# Designing a minibinder for SpoIIID

The target is the sporulation transcriptional regulator SpoIIID from Eubacteriales.

Target sequence: MEKHIHNRVLTICSYILETQATVRQAAGVFGISKSTVHKDLTDRLPSVNKELTCAVKLVLNYNKAECSSRGGKALRQKYIKQEA

Starting minibinder: MIEIIERALEELDELLRKRGFGKLRYSVFEDEKGNLRVVFSFLAKDENGRLRRNFGRPIFSSSLELLEFEPLGKTDKEKVREVFEMLLELIKEQ

Structure prediction before any mutation:
């Protein structure tokens, strides 16, 4: 994985975890397609960090259904503290 | 042009560590108009002493002229603007 793609994947992940942004919102912020954001999070992020992949999935599922939000918020806060 | 911004961002990470900020992360993307869309983030303590990631999004022209800058999310706008001014100075030094 090229360095700038690796950096993009982590930056998108961090943004979604911090803000609960949707894929569409992240795509607008980063200036890339929704399919590229989705690919970054589903195909590329697992090869970087599987725990972050799980955390992002919980946030994304929360955005669709709202019933999984408690688990996603707790896991997101744990990862934010570990990045210090 | 991307390489110039990326070098400046790597140097910014070193400067932020000296100032007590956490690890810098960034994304640089060239859009179809040739504009360079940057999202950078860094960890800093909020008023409760908790680490929070702060985000800024500058957009540069293909000639590295600043077109737009926006702090993103629940971010400390003054810290983000300070960090962005450091980035601008580093870009000029490349």

All structures and binding effects here are computed predictions, and none has been tested experimentally.

## Round 1: Phe55Leu

Would we regret ordering Phe55Leu? Phe55, on the binder's third strand, rests against the target's helical Ser14, Tyr15 and Glu18. Probably, as predicted binding gets worse. The variant cannot be placed reliably, perhaps because leucine covers this surface less well than a flat ring. The starting design remains the incumbent, the best so far and the base for each new round.

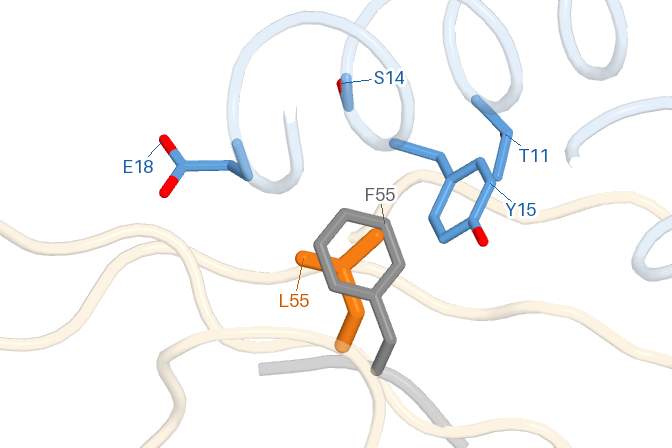
Phe55Leu, with the old side chain in gray, the new one in orange and the target's Thr11, Ser14, Tyr15 and Glu18 in blue. In every panel, a dashed line is a polar contact in that particular model; the description keeps to bonds found in a majority of the models.

## Round 2: Arg53Leu

Does Arg53Leu make the binder stickier? On the same strand, Arg53 leans on the target's Glu18 and forms a salt bridge with its Glu83. No, it is predicted to be less sticky. No dependable pose emerges, and an uncharged leucine is likely a poor partner for these acidic residues.

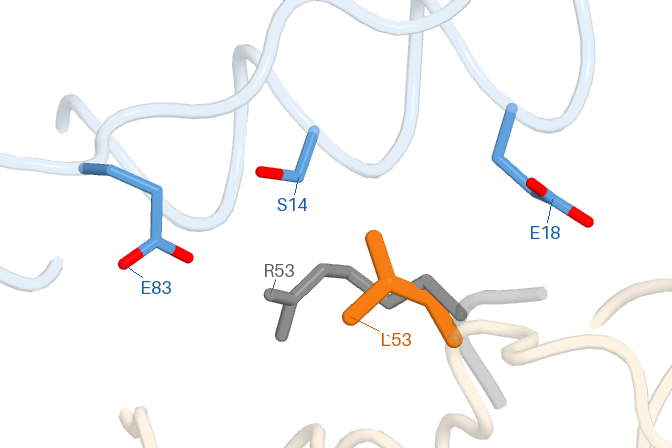
Arg53Leu beside target Ser14, Glu18 and Glu83.

## Round 3: Glu10Arg + Tyr26Ser + Val39Phe + Phe55His

Do these four substitutions help or harm? The binder's Glu10 pairs with target Lys3, Tyr26 hydrogen-bonds to target Asn7 and Thr11, Val39 touches target Thr11 and Phe30, and Phe55 covers the Tyr15 patch. They harm predicted binding. The pose becomes uncertain, and with a charge reversed and several side chains resized, no single change can be blamed.

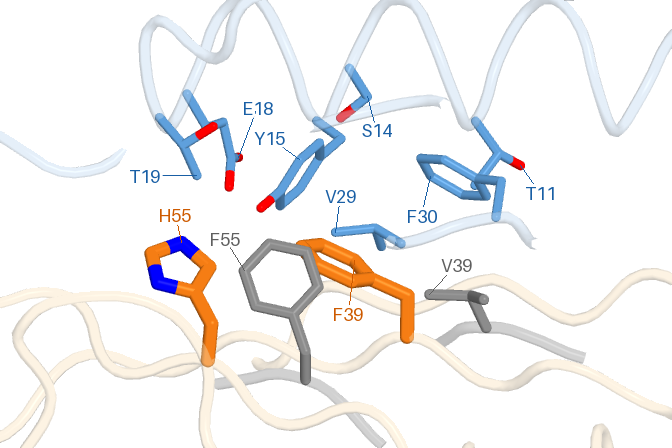
Phe55His and Val39Phe near target Thr11, Tyr15, Glu18 and Phe30.

## Round 4: Glu10Asp

How does Glu10Asp look for binding? Glu10 reaches from the binder's first helix to form a salt bridge with target Lys3. Unremarkable, with predicted binding about the same. The shorter aspartate makes no lasting contact, which suggests the bridge contributes little. Glu10 stays.

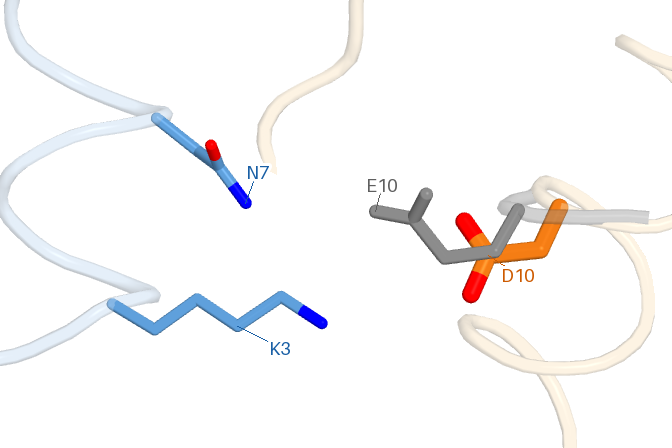
Glu10Asp with target Lys3 and Asn7.

## Round 5: Leu51Ala

Is Leu51Ala an order we would regret? Leu51, on the third strand, touches Ala84 at the very end of the target. Not really, since modelled binding hardly changes. Alanine gives up that contact, while the binder's Arg25 gains a hydrogen bond to target Ser14 and its Phe29 meets target Phe30. The terminal contact seems dispensable, but the incumbent stands.

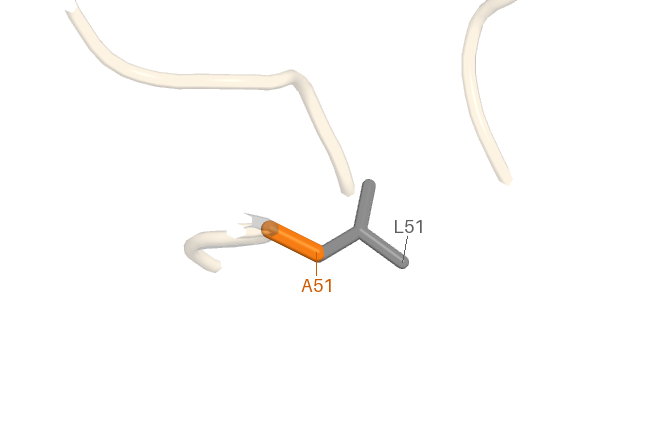
Leu51Ala, with the old binder laid onto the new pose and no target residue close enough to draw.

## Round 6: Arg37Val

Is the binder stickier with Arg37Val? Arg37, on the second strand, hydrogen-bonds to the backbone of target Gly28 and lies against Gly31. Yes, it is predicted to be stickier, and this becomes the incumbent.

Valine only grazes target Val29, Phe30 and Gly31, so new contacts hardly explain the gain. A compact, strand-favoring residue may suit this nonpolar end of the target helix better than a long, charged one.

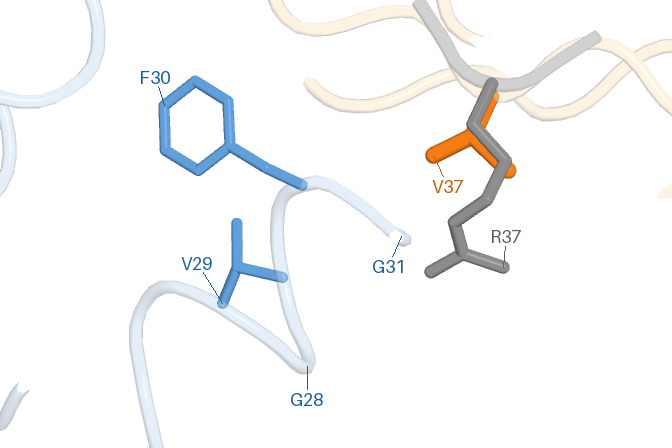
Arg37Val next to target Gly28, Val29, Phe30 and Gly31.

## Round 7: Phe55Trp

Does Phe55Trp help or harm? The binder's Phe55 still lies across target Ser14, Tyr15 and Glu18. It harms predicted binding badly. No trustworthy pose remains to show why, though the larger ring may be hard to accommodate as this particular incumbent sits.

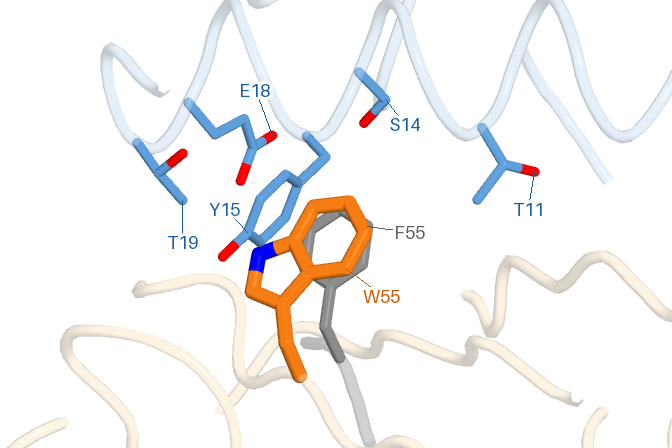
Phe55Trp among target Thr11, Ser14, Tyr15, Glu18 and Thr19.

## Round 8: Tyr26Ala

What is the outlook for Tyr26Ala? In this incumbent, Tyr26 on the first strand hydrogen-bonds through its backbone to target Thr11. Very poor, as computed binding deteriorates sharply. The binder loses its defined placement. Alanine has the same backbone atoms, so the ring probably matters too, perhaps by steadying the strand or meeting target Asn7, as it does in the starting design.

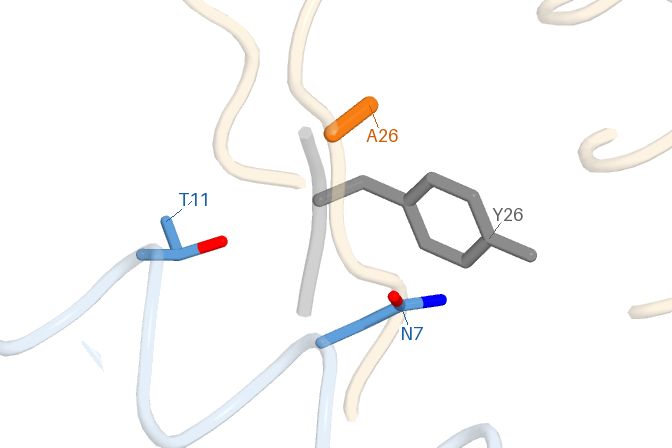
Tyr26Ala with target Asn7 and Thr11.

## Round 9: Phe29Ser

Would ordering Phe29Ser be cause for regret? The binder's Phe29, on the first strand, presses against the target's loop residues Gly31 and Ile32. No, predicted binding improves greatly, and we have a new incumbent carrying both Val37 and Ser29.

Serine merely brushes target Arg8, Phe30 and Ile32. A plausible reading is that the bulky ring held the strand away from its best position. A side chain that touches the target can still be in the way.

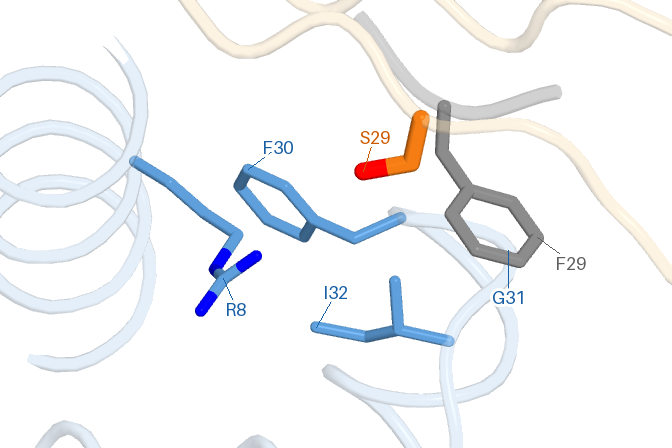
Phe29Ser near target Arg8, Phe30, Gly31 and Ile32.

## Round 10: Glu6Asn + Tyr26Thr + Val37His + Phe55Asn

Does this set make the binder stickier? The binder's Glu6 skims target His4, Tyr26 engages target Asn7 and Thr11, Val37 now nestles against target Phe30 and Gly31, and Phe55 covers the Tyr15 patch. No, it is predicted to be far less sticky.

His37 adds hydrogen bonds to the backbone of target Val29 and Gly31, and a few contacts appear elsewhere. However, Thr26 keeps only the backbone bond to Thr11, Asn55 just reaches Glu18, Asn6 has no stable partner, and the bridge to target Lys3 disappears. Losing both aromatic rings is a likely cause, though the substitutions cannot be separated.

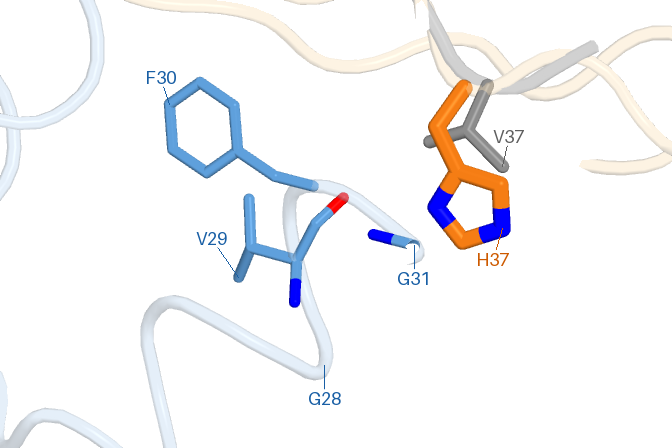
Val37His beside target Gly28, Val29, Phe30 and Gly31.

## Round 11: Phe55Trp

With Ser29 in the binder, does Phe55Trp help or harm? Phe55 again starts out against target Ser14, Tyr15 and Glu18. Neither, really, according to the prediction, so Phe55 stays.

Tryptophan covers Ser14 and Tyr15 and hydrogen-bonds to Glu18, which also gains a salt bridge from the binder's Arg53. Meanwhile, Arg25 leaves target Leu10 and Val39 leaves target Thr11. Only position 29 differs from round 7, so the smaller residue there may give the binder freedom to accommodate the big ring.

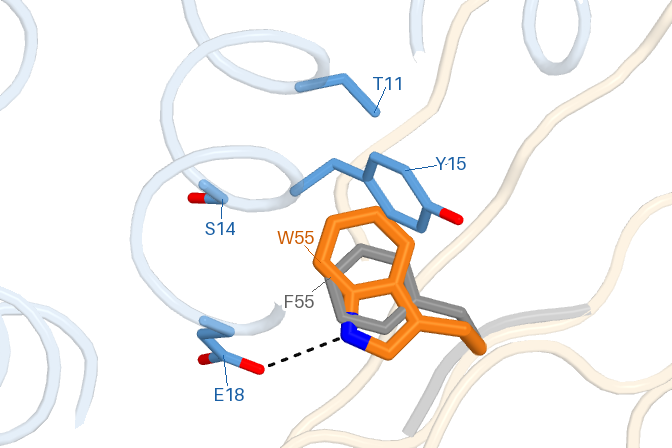
Phe55Trp with target Thr11, Ser14, Tyr15 and Glu18, the old binder laid onto the new pose.

## Round 12: Glu30Tyr

How does Glu30Tyr look? The binder's Glu30, on the first strand, makes only glancing contact with target Gly31. Unremarkable, with modelled binding essentially level. Tyrosine makes the same faint contact, suggesting that this position has little target surface within reach. The incumbent holds.

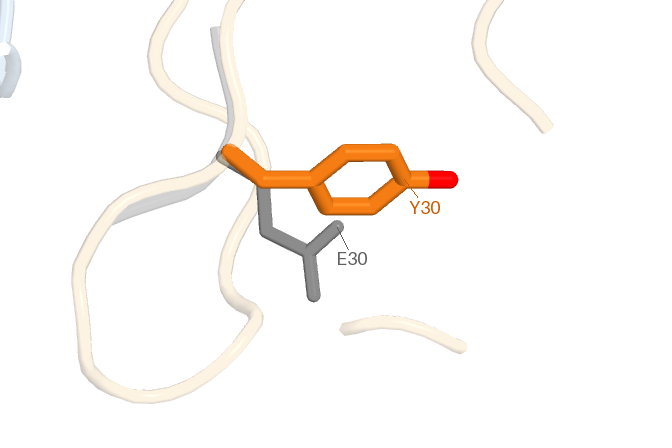
Glu30Tyr, with no target residue near enough to be drawn.

## Round 13: Phe55Tyr

Would we be sorry to have ordered Phe55Tyr? It adds a hydroxyl to the binder ring that sits on target Ser14, Tyr15 and Glu18. Probably, because predicted binding worsens.

Tyrosine hydrogen-bonds to Ser14, Glu18 and the backbone of Ser14 and Tyr15, while the binder's Ser27 loses touch with target Thr11. The added bonds do not account for the decline. They may come at the cost of shedding water or shifting the sheet.

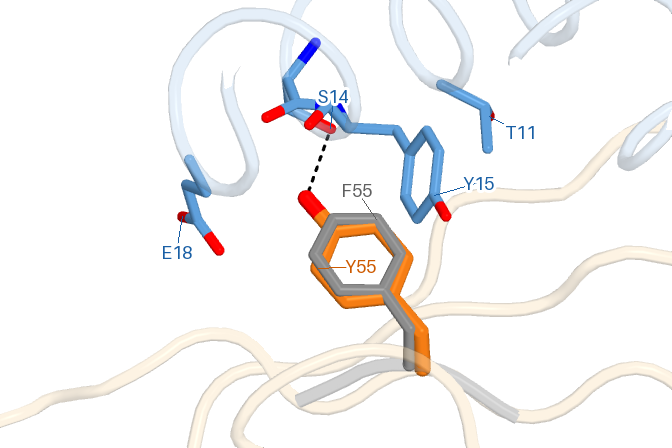
Phe55Tyr against target Thr11, Ser14, Tyr15 and Glu18.

## Round 14: Val39Leu

Does Val39Leu give a stickier binder? Val39, on the second strand, fits against target Thr11 and Phe30. No, the prediction is much less sticky. Leucine touches target Val29 and Phe30 instead. Round 11 lost the Thr11 contact without a net penalty, so the likelier problem is leucine's extra length in a snug space.

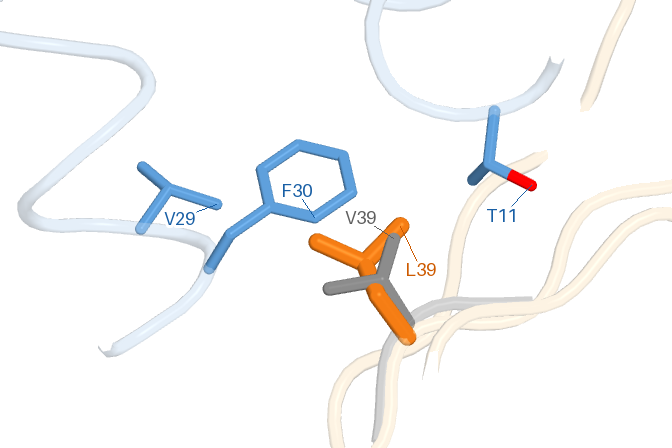
Val39Leu with target Thr11, Val29 and Phe30.

## Round 15: Ser27Thr

Is Ser27Thr a help or a harm? Ser27, on the first strand, tucks in among target Arg8, Thr11 and Phe30. It does considerable harm to predicted binding. Threonine keeps Arg8 and Phe30, but both it and the binder's Val39 lose Thr11. One extra methyl group appears enough to wedge the surfaces apart.

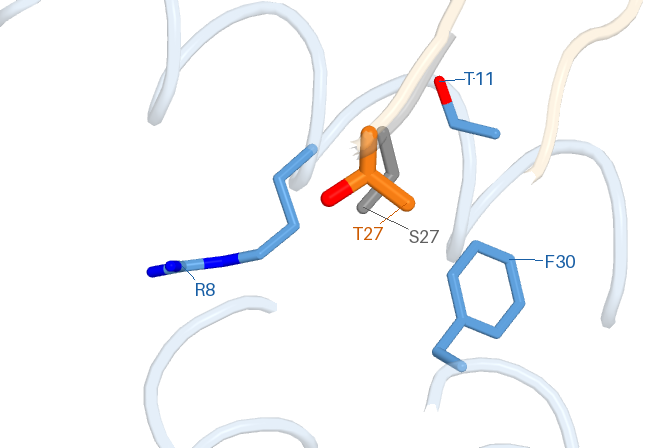
Ser27Thr among target Arg8, Thr11 and Phe30.

## Round 16: Arg57Leu

What are the prospects for Arg57Leu? Arg57, on the third strand, lies along target Val29 and hydrogen-bonds to its backbone. Very poor, with a steep fall in computed binding. The pose is no longer well defined. Leucine lacks arginine's reach and cannot donate that bond, which may anchor the binder at the end of the target helix.

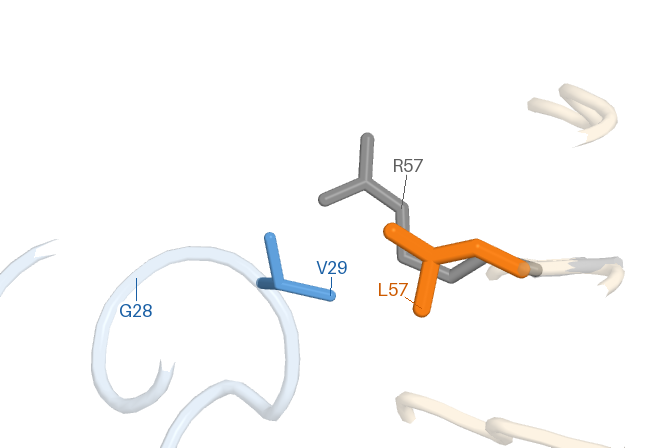
Arg57Leu near target Gly28 and Val29, with the variant laid onto the earlier design's pose.

## Round 17: Glu10Asp

On the current incumbent, would we regret Glu10Asp? The binder's Glu10 still pairs with target Lys3. Not really, as predicted binding is about unchanged. This time aspartate keeps the salt bridge, yet the outcome matches round 4, again suggesting a minor interaction. Glu10 is retained.

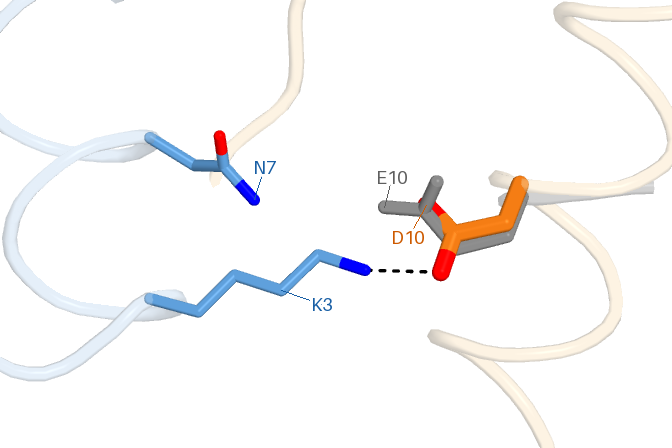
Glu10Asp alongside target Lys3 and Asn7.

## Round 18: Tyr26Phe + Ser27Leu + Asp31Glu + Arg57Lys

Do these substitutions add stickiness? The binder's Tyr26 bonds to target Asn7 and Thr11, Ser27 sits among target Arg8, Thr11 and Phe30, Asp31 grazes target Gly31, and Arg57 holds target Val29. No, the variant is predicted to be far less sticky. It finds no convincing pose. Leu27 is a suspect, since even threonine seems too large there, but the other changes may contribute.

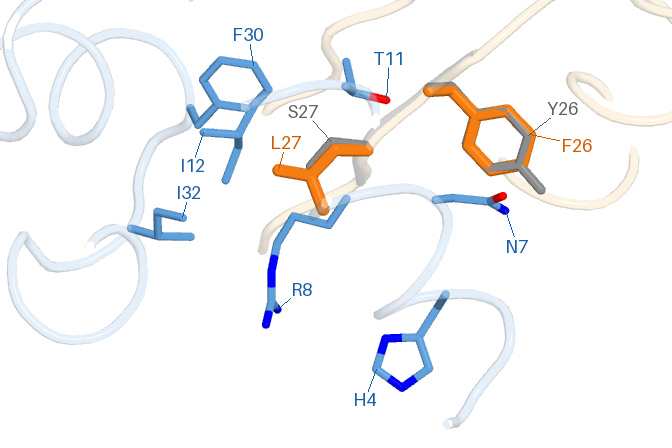
Ser27Leu and Tyr26Phe near target Asn7, Arg8, Thr11 and Phe30, with the variant laid onto the earlier design's pose.

## Round 19: Arg25Ser + Asp31Asn + Phe55Trp + Ser61Asp

Does this combination help or harm? On the binder's first strand, Arg25 rests on target Leu10 and Asp31 skims target Gly31. Phe55 covers the Tyr15 patch, and Ser61, in a loop, has no regular target contact. It helps predicted binding and becomes the incumbent.

Ser25 hydrogen-bonds to target Thr11, and Asn31 settles against Gly31. Trp55 spans target Thr11, Ser14 and Tyr15 and hydrogen-bonds to Glu18. The binder's Val39 trades Thr11 for target Val29, and Asp61 stays out of contact. Trp55 alone was neutral in round 11, so the gain probably needs at least one of its companions, though none can be credited individually.

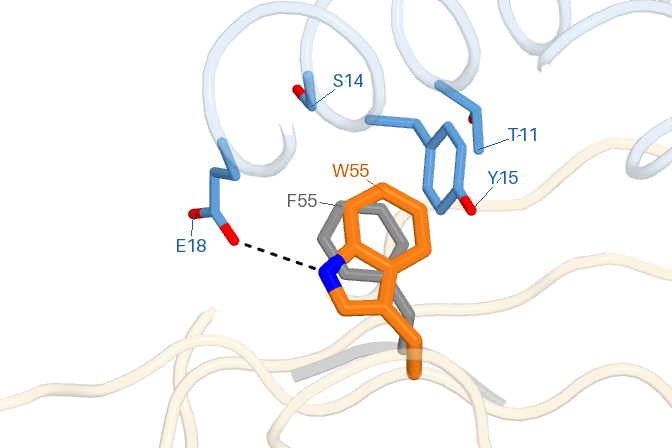
Phe55Trp with target Thr11, Ser14, Tyr15 and Glu18.

## What this target wants from a binder

The best design overall comes from round 19 and carries Arg25Ser + Phe29Ser + Asp31Asn + Arg37Val + Phe55Trp + Ser61Asp. Its modelled interface is confident, and its predicted binding is far better than the starting design's.

Final sequence: MIEIIERALEELDELLRKRGFGKLSYSVSENEKGNLVVVFSFLAKDENGRLRRNWGRPIFDSSLELLEFEPLGKTDKEKVREVFEMLLELIKEQ

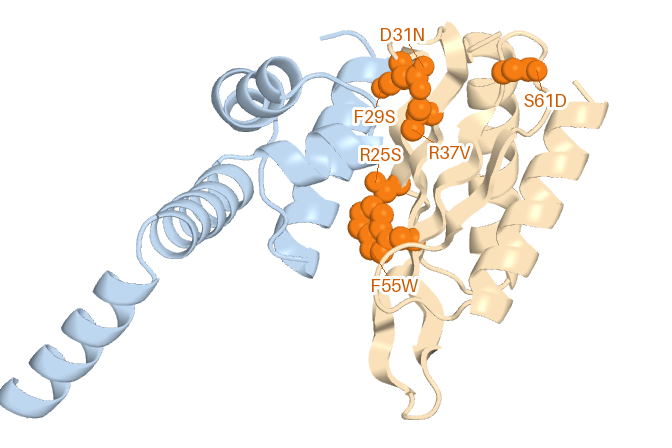
The final complex, with the target in pale blue, the binder in pale orange and the side chains that differ from the start as orange spheres.

The predictions favor a sheet lying close against the target's helical surface from Asn7 to Glu18 and its patch from Val29 to Gly31. Where the two meet, compact binder side chains do best: serine at 27 and 29, and valine at 37 and 39. Ser25 and Asn31 fit too, although their separate effects are unknown.

Larger binder residues appear to anchor this arrangement. The models favor Tyr26 against target Asn7 and Thr11, Arg57 bonding to the backbone of target Val29, and phenylalanine or tryptophan at 55 over target Ser14 and Tyr15, with tryptophan tolerated only in designs carrying Ser29. The binder's Leu72 also rests on Tyr15. Its Arg53 matters in the starting design but is not among the final contacts, and the substitutions tried alone at 10, 30 and 51 make little difference.

The predictions argue against added bulk at 27 or 39, phenylalanine at 29, stripping the ring from 26, leucine at 53, 55 or 57, and tyrosine at 55. On this surface, a close fit appears to count for more than extra hydrogen bonds.